User: The target is a GCN5-related N-acetyltransferase, or possibly one domain of it, with this sequence: MDKCHERDVMQIQLETARLRLEPFCETHFAGLLALNSEPVVMQFLGDGSPATPTEVQESIASAKHRWNRFGFSWWSFIRKGSGEIIGAGCVQHIENEPRNPVEVGWRLKRDHWGHGYATEAARAMIGFAFDVLGLASIHATTHPSNERSIKVMERLGMRSLGMQRYYGTLAATYVLERW
The starting binder is a 73-residue minibinder: MRDVSERIKVGAKVTLRLVPAEDAVREFDRRARILRENAKGGEPESRRKLSEALDEARRVLAELEAEYRAANA

In silico complex, binder last:
């Protein structure tokens, strides 16, 4: 299935002060594997297990498919200068279900926490969602114990919607209206 | 043969990176239609900037496609 959408003739890239956000591609494999292998990064995601190489390859393929189908999906966060992938994030339908709201999400390598990178990347992705995709609002969901991500959502000016059932569990859910 | 890519800005922080391929313009038109449809709810000036960027990107990609075809004939 994913192979029928492998041509990527137009890539939507985002730029911030310190980061370049590039759509997932095959050359990101090593950096994404390293990111998704960190237990502390994965603790509030899925079942908390580090990703396997096969799962990372599948994530790249799925992300490329959704870029082709919807015009929004996942970016790798690349630190300018070093070229290191320090995180990843997305604009996507919650649960990848088109009937659900569109959300923004992110994760960072542990050694890059506490420097404002998540907020910086999220602002760029939200800017794309509002200014290019024309969305009227955007959600964010997270494990209710993920205090770091909740602080980022609050710093972004997002408003709490309380707990909503997404991803098979109750998720702390936030929304931002287009400015 | 070496692939050549070009970049078209949609405002200060968003870039369309164009990658040549044999049927690049046809795939671009499909992708551009999705973006224009998504953007229908946006502000008129944002929609204008996107439309102008997509029009310029198409012209540039058509040239890249022709060069790609010539180099790989």
């Amino acid at each position: 299935m994913d192979k029928c959408h492998e041509r990527d003739v137009m890539q939507i890239q985002l730029e911030t002060a310190r980061l370049r956000l590039e759509p997932f591609c095959e050359t990101h494999f090593a950096g994404l594997l390293a990111l998704n292998s960190e237990p502390v990064v994965m603790q509030f995601l899925g079942d908390g297990s580090p990703a396997t190489p096969t799962e990372v390859q599948e994530s790249i393929a799925s992300a490329k498919h959704r870029w082709n189908r919807f015009g929004f999906s996942w970016w790798s966060f690349i630190r300018k200068g070093s070229g290191e992938i320090i995180g990843a994030g997305c604009v996507q339908h919650i649960e990848n279900e088109p009937r659900n709201p569109v959300e923004v999400g992110w994760r960072l390598k542990r050694d890059h926490w506490g420097h404002g990178y998540a907020t910086e990347a999220a602002r760029a992705m939200i800017g794309f969602a509002f200014d290019v995709l024309g969305l009227a609002s955007i959600h964010a969901t997270t494990h209710p114990s993920n205090e770091r991500s909740i602080k980022v959502m609050e710093r972004l000016g997002m408003r709490s919607l309380g707990m909503q059932r997404y991803y098979g569990t109750l998720a702390a859910t936030y929304v931002l209206e287009r400015w | 043969m070496r692939d050549v890519s070009e970049r078209i800005k949609v405002g200060a922080k968003v870039t369309l990176r164009l990658v040549p391929a044999e049927d690049a313009v046809r795939e671009f038109d499909r992708r551009a239609r999705i973006l224009r449809e998504n953007a229908k709810g946006g502000e008129p000036e944002s929609r204008r900037k996107l439309s102008e960027a997509l029009d310029e990107a198409r012209r540039v990609l058509a040239e890249l496609e022709a060069e790609y075809r010539a180099a790989n004939a």
Which part of the target does it sit on?

Model: The edge of a target strand running from Met10 to Glu15, plus the surfaces beside it. The binder's second strand pairs with that edge backbone to backbone: binder Lys13, Thr15 and Arg17 with target Glu15, Gln13 and Gln11, and binder Val19 with target Val9. The binder's first helix lies against target Met10, Ile12 and the stretch from Asn68 to Phe70. Nothing discussed here has been made or tested in a lab; the structures are computed, and so is every statement about binding.

User: Take A32L+L35A, both in the binder's first helix. Is this mutant a predicted improvement over the starting design?

Model: No, it's a large step backward in the predictions, so the starting design remains the incumbent. There, Leu35 packs on target Met10 and Ile12, while Ala32 only grazes Met10. The mutant is not placed reliably on the target, so it has no new contacts to read. Losing Leu35's greasy bulk may be part of the problem, but the two substitutions aren't separated.

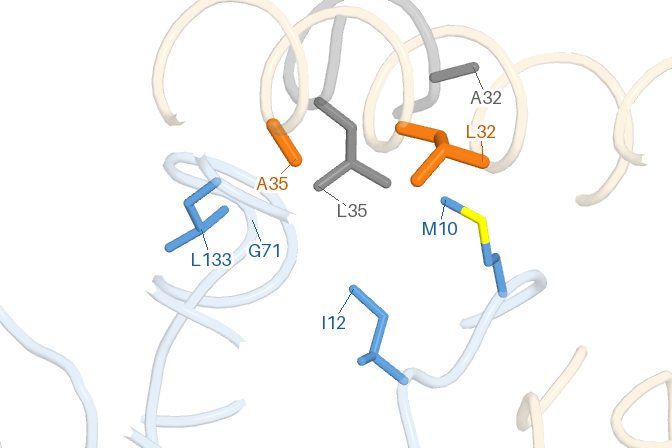
A32L+L35A, with the mutant laid onto the earlier design's pose: old side chains gray, new ones orange, and target residues, including Met10 and Ile12, blue. Dashes in these pictures mark polar contacts in a single prediction; a bond that most other predictions lack is treated as absent in the text.

User: Next is V19Y+R59E: one substitution in the loop after the second strand, one in the second helix. Where does it land relative to the incumbent?

Model: Above it, by prediction, and it becomes the new incumbent. Val19 packs on target Val9 and pairs with its backbone. Tyr19 keeps both contacts and also packs on target His5 and Gln11, probably because its larger ring reaches further. Residue 59 has no steady target contact before or after. Elsewhere, binder Ser46 gains packing on Asp131, while Arg17 loses a hydrogen bond to Gln11 and Leu35 its packing on Met10.

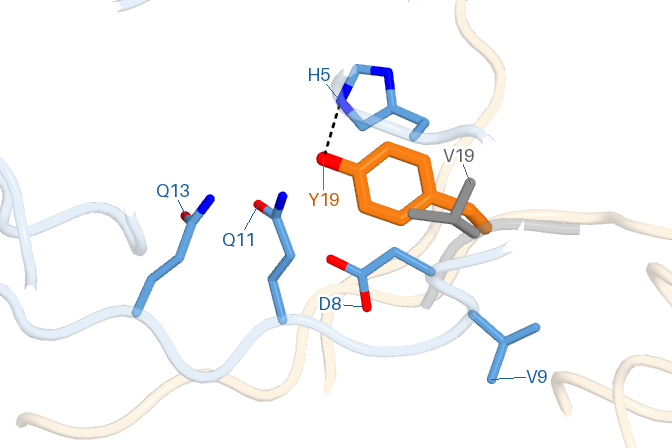
V19Y, with target residues His5, Val9 and Gln11 among those drawn.

User: What's the predicted verdict on V10T, in the loop before the second strand?

Model: Beneficial, and it is carried forward. Val10 only brushes target Val132, whereas Thr10 packs on Trp179. Nearby, binder Ile8 gains packing on Gly127 and Asp131, and Lys9 gains a hydrogen bond from its backbone to Asp131. In exchange, binder Val14 and Leu50 lose their packing on Val132. The new contacts around the loop plausibly outweigh that loss.

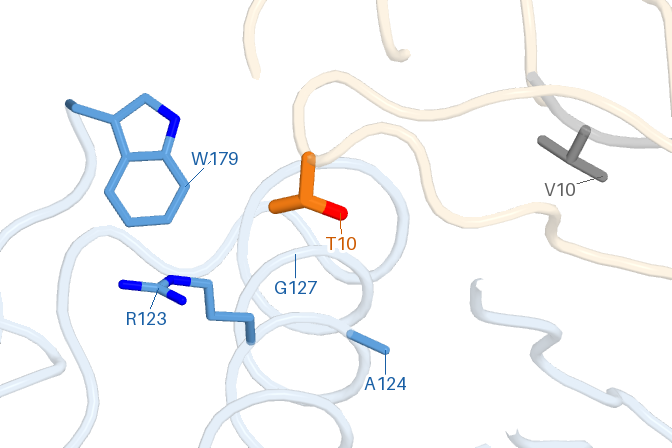
V10T, with the old binder laid onto the new pose; target residues Arg123, Ala124, Gly127 and Trp179 are drawn.

User: Would swapping the incumbent for Y19F, which only removes the tyrosine's hydroxyl, improve predicted binding?

Model: No, it's a severe setback in the model, and Tyr19 stays. Tyr19 packs on target His5 and Gln11 and pairs with Val9's backbone. Phe19 loses all of that and merely grazes Arg123. The ring is still there, so its polar group may matter, though no hydrogen bond from that group is seen in the incumbent.

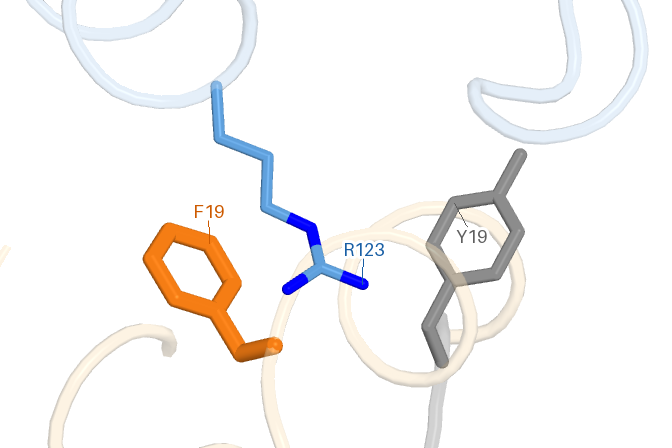
Y19F, with the old binder laid onto the new pose; target residue Arg123 is drawn.

User: Does T15Y, in the middle of the second strand, retain, exceed or fall short of the incumbent's predicted binding?

Model: It falls far short, so Thr15 stays. Thr15 pairs through its backbone with target Gln13. With Tyr15 the model finds no dependable placement, so that pairing can't be counted on. A likely reason is that the large ring doesn't fit where a small side chain did.

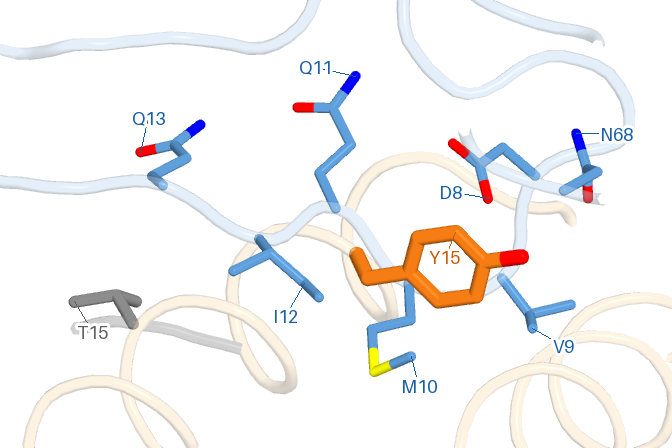
T15Y, with the mutant laid onto the earlier design's pose; target residues drawn include Gln11, Ile12 and Gln13.

User: Is E43P, in the loop between the helices, a predicted improvement over the incumbent?

Model: No, it's on par, and the incumbent is kept. Glu43 only skims target Arg178 and Trp179, while Pro43 packs on Arg178. Binder Val14 also regains packing on Val132, but Gly41 loses its backbone's hydrogen bond to Arg178. Those gains and losses may roughly cancel.

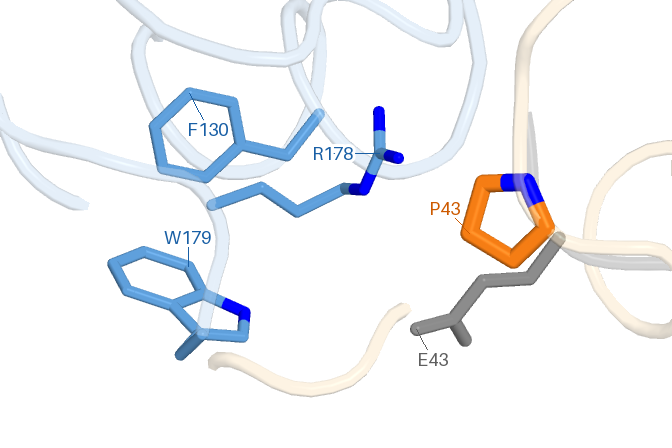
E43P, with target residues Phe130, Arg178 and Trp179 drawn.

User: Where does L18K+Y19W+A21L+S46P land? That's the end of the second strand, two loop positions and the second helix.

Model: Far below the incumbent, by prediction, so none of the four is adopted. In the incumbent, Leu18 packs on target Met10, Tyr19 holds His5, Gln11 and Val9, Ala21 lightly touches Val9, and Ser46 packs on Asp131. The mutant has no trustworthy pose. Putting a charged lysine where leucine met Met10 is one plausible fault, but the bundle can't show which substitution does the damage.

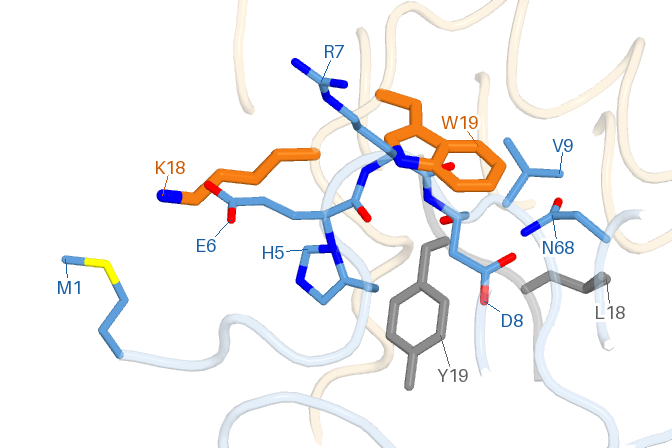
L18K and Y19W, with the mutant laid onto the earlier design's pose; target residues drawn include His5, Val9 and Asn68.

User: And the predicted verdict on K13Y+L16I+E27D+I34E, two substitutions in the second strand and two in the first helix?

Model: Strongly detrimental; the incumbent stands. Lys13 forms a salt bridge with target Glu15 and packs on it; Tyr13 keeps only the backbone pairing. Ile34 packs on Phe70, whereas Glu34 just touches Asn68 and Arg69. Ile16 still packs on Met10, and Asp27 on Val9. Binder Arg30, Asn38 and Ser46 also lose contacts, despite new packing by Thr10, Val14 and Leu35. Losing Lys13's positive charge opposite Glu15 may contribute, but the four aren't isolated.

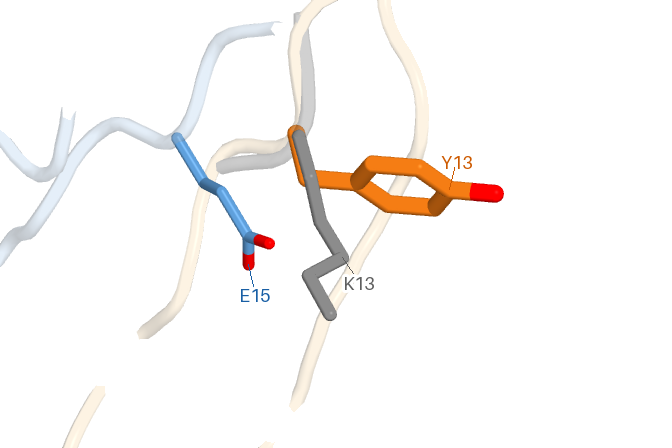
K13Y, with target residue Glu15 drawn.

User: Would L16V+N38Q, one in the second strand and one in the first helix, improve the modelled binding?

Model: No, it's a large setback, and the incumbent is unchanged. Val16 still packs on target Met10, as Leu16 did. Asn38's side chain hydrogen-bonds to Phe70's backbone and packs on Leu133; Gln38 makes only light contact there. Binder Leu18 also loses Met10, while Leu35 gains Gly71. The longer glutamine may fit poorly, though the smaller Val16 could share the blame.

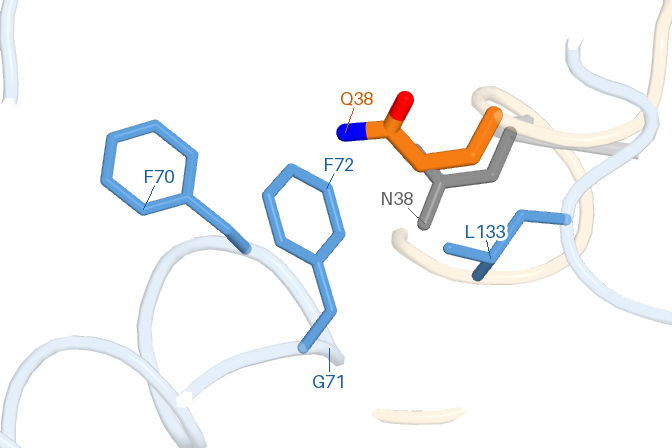
N38Q, with target residues Phe70, Gly71, Phe72 and Leu133 drawn.

User: Does T10Q+L18Q, on either side of the strand pairing, retain, exceed or fall short of the incumbent's predicted binding?

Model: It falls well short, so both residues stay. Thr10 packs on target Trp179 and Leu18 on Met10, but the mutant has no reliable pose in which to look for replacements. Polar Gln18 is probably a poor match for greasy Met10; what Gln10 contributes can't be separated.

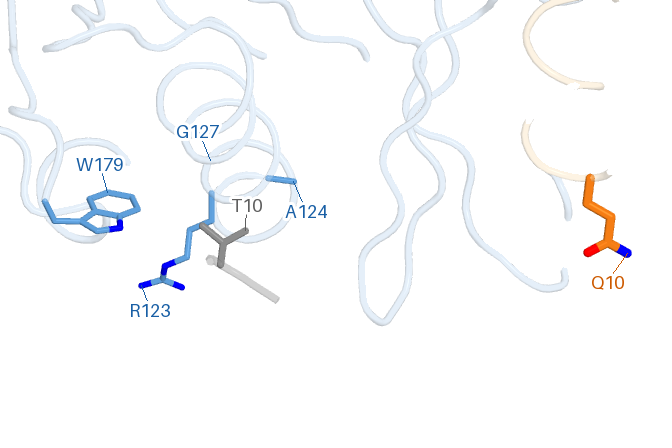
T10Q, with the mutant laid onto the earlier design's pose; target residues Arg123, Ala124, Gly127 and Trp179 are drawn.

User: Is K9R+K13R, which keeps a positive charge at both positions, a predicted improvement?

Model: No, it's a big step backward, and both lysines remain. Lys9 packs on target Asp131 and hydrogen-bonds to it through its backbone; Lys13 pairs with Glu15, packs on it and forms a salt bridge. The arginine mutant isn't placed with confidence. Since the charge is preserved, charge alone can't explain the drop, and the contacts don't reveal what does.

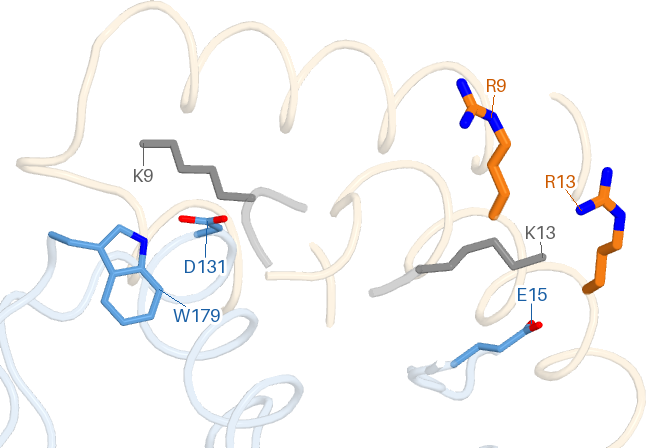
K9R and K13R, with the mutant laid onto the earlier design's pose; target residues Glu15, Asp131 and Trp179 are drawn.

User: Where does E6F+L16F+L61A+E65Q land? It puts an aromatic in each of the first two strands and changes two second-helix positions.

Model: Above the incumbent, by prediction, and it takes over that role. Glu6 has no steady target contact, while Phe6 packs on Val132. Leu16 packs on Met10; Phe16 covers both Met10 and Ile12. Ala61 gives up Leu61's packing on Val9, and residue 65 has no steady contact either way. Binder Thr10 also gains packing on Arg123. The added aromatic surface probably helps, but the four arrive together.

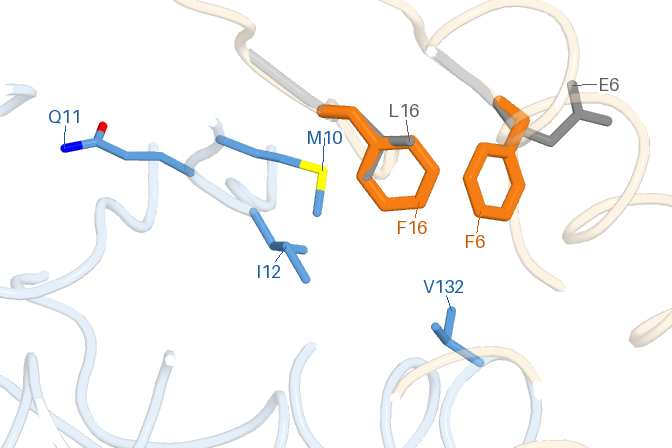
E6F and L16F, with target residues Met10, Gln11, Ile12 and Val132 drawn.

User: What's the predicted verdict on K9Y+A21L, both in loops?

Model: Neutral, so the incumbent is kept. Tyr9 retains Lys9's packing on target Asp131 and its backbone hydrogen bond there. Leu21 packs on Arg7 and Val9, where Ala21 only touched Val9. Binder Glu43 gains a salt bridge with Arg178, but Thr10 loses Arg123. The contacts don't explain why the additions bring no net gain.

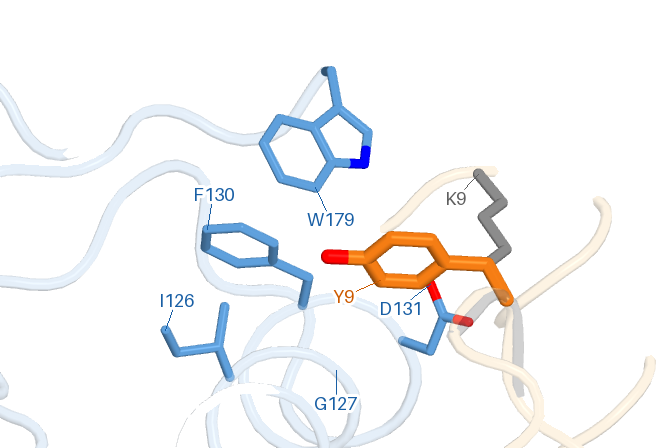
K9Y, with target residues including Gly127, Asp131 and Trp179 drawn.

User: Would swapping in K9P+T10V, neighbors in the loop before the second strand, improve predicted binding?

Model: No, it's a lateral change, and the incumbent stays. Pro9 still packs on target Asp131 but loses the backbone hydrogen bond. Val10 keeps Trp179 and exchanges Arg123 for Gly127. Binder Glu43 gains a salt bridge with Arg178, and Ser46 a hydrogen bond to Asp131, which may offset the loss.

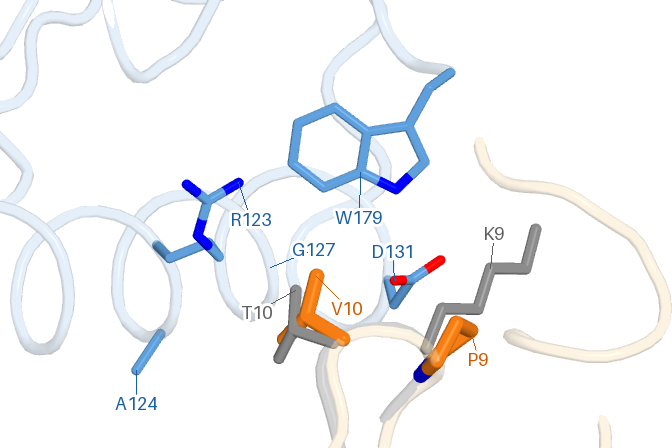
K9P and T10V, with target residues including Arg123, Gly127, Asp131 and Trp179 drawn.

User: Does F6W+T15S+Y19H+A39S retain, exceed or fall short of the incumbent's predicted binding? It touches both strands, the loop after them and the first helix.

Model: It retains it, without displacing the incumbent. Trp6 packs on target Val132 as Phe6 did, and Ser15 keeps the backbone pairing with Gln13. His19 loses packing on Val9 but keeps its backbone pairing there, its packing on His5 and its contacts with Gln11. Residue 39 makes only light contact either way. Each replacement is broadly similar in character, which may be why little changes.

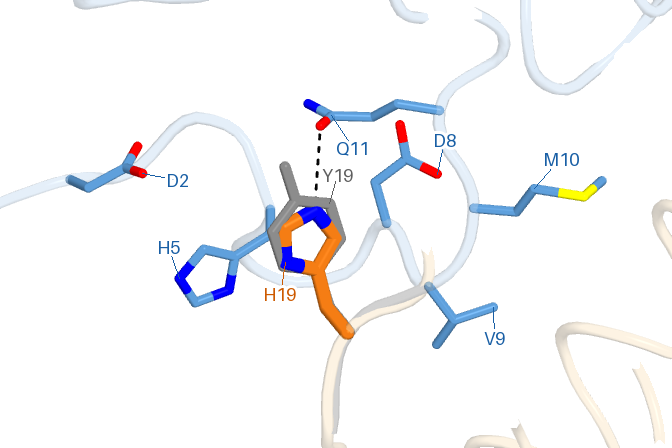
Y19H, with target residues including His5, Val9 and Gln11 drawn.

User: Is Y19W+R31V, in the loop and the first helix, a predicted improvement?

Model: No, it's on par, and the incumbent holds. Tyr19 packs on target His5, Val9 and Gln11 and hydrogen-bonds to Gln11; Trp19 keeps only the backbone pairing with Val9. Arg31 has a salt bridge with Asp8, a side-chain hydrogen bond to Met10's backbone, and packing on Met10 and Asn68; Val31 keeps just the Met10 packing. The contacts don't explain why so much loss costs so little.

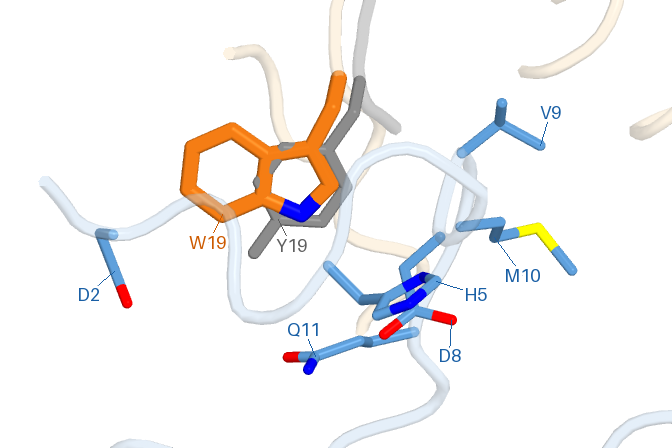
Y19W, with target residues including His5, Asp8, Val9 and Gln11 drawn.

User: Where does S46Y, in the second helix, land relative to the incumbent?

Model: Level with it, by prediction, so Ser46 stays. Tyr46 packs on target Asp131, just as Ser46 does. Binder Lys9 shifts, losing its packing on Asp131 while its side chain gains a hydrogen bond to Trp179's backbone. That exchange may leave the balance about even.

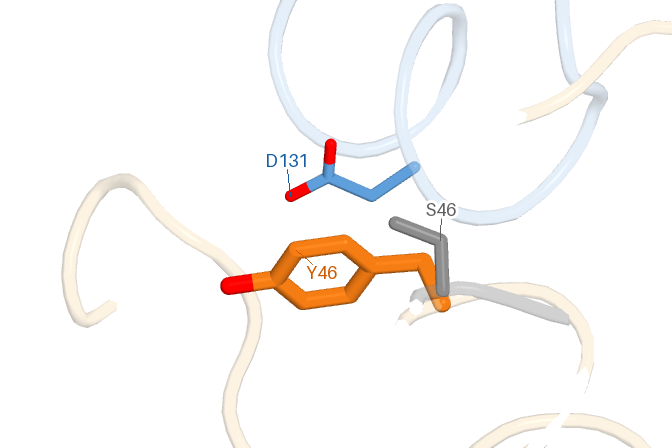
S46Y, with target residue Asp131 drawn.

User: Which design is the overall best, then?

Model: The E6F+L16F+L61A+E65Q mutant, which also carries V19Y, R59E and V10T from earlier. It is predicted to bind far better than the starting design, with a confidently modelled interface. Its sequence is: MRDVSFRIKTGAKVTFRLYPAEDAVREFDRRARILRENAKGGEPESRRKLSEALDEAREVAAELQAEYRAANA

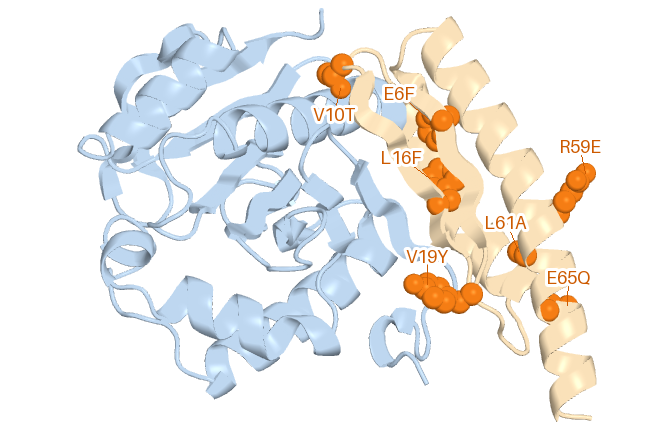
The whole final complex, with the target in pale blue, the binder in pale orange, and side chains that differ from the start as orange spheres.

User: So what does this target want from a binder?

Model: The predictions favor a strand that pairs with the target's Met10–Glu15 edge, flanked by greasy contacts. Within that strand, keep position 15 small: serine is tolerated in a combination, tyrosine is not. Keep Lys13 facing Glu15; tyrosine and even arginine appear in failing combinations. Position 16 favors a large hydrophobic side chain, with phenylalanine in the best design, and position 18 favors leucine over lysine or glutamine, though all of that evidence comes from combinations. An aromatic at position 6 suits Val132.

In the following loop, position 19 favors a ring with a polar group: tyrosine leads, histidine and tryptophan hold level in combinations, and phenylalanine fails alone. At position 10, threonine beats valine in the early design, though valine is tolerated later alongside K9P.

On the first helix, keep Ile34 and Leu35 greasy toward Phe70 and Ile12, and Asn38 for Phe70's backbone; their replacements all sit in failing combinations, so the blame is shared. Positions 43 and 46 look more forgiving, since E43P and S46Y change little on their own. Above all, avoid bulk at position 15, loss of the polar group at 19, and polar or charged replacements where the binder meets Met10 or Phe70.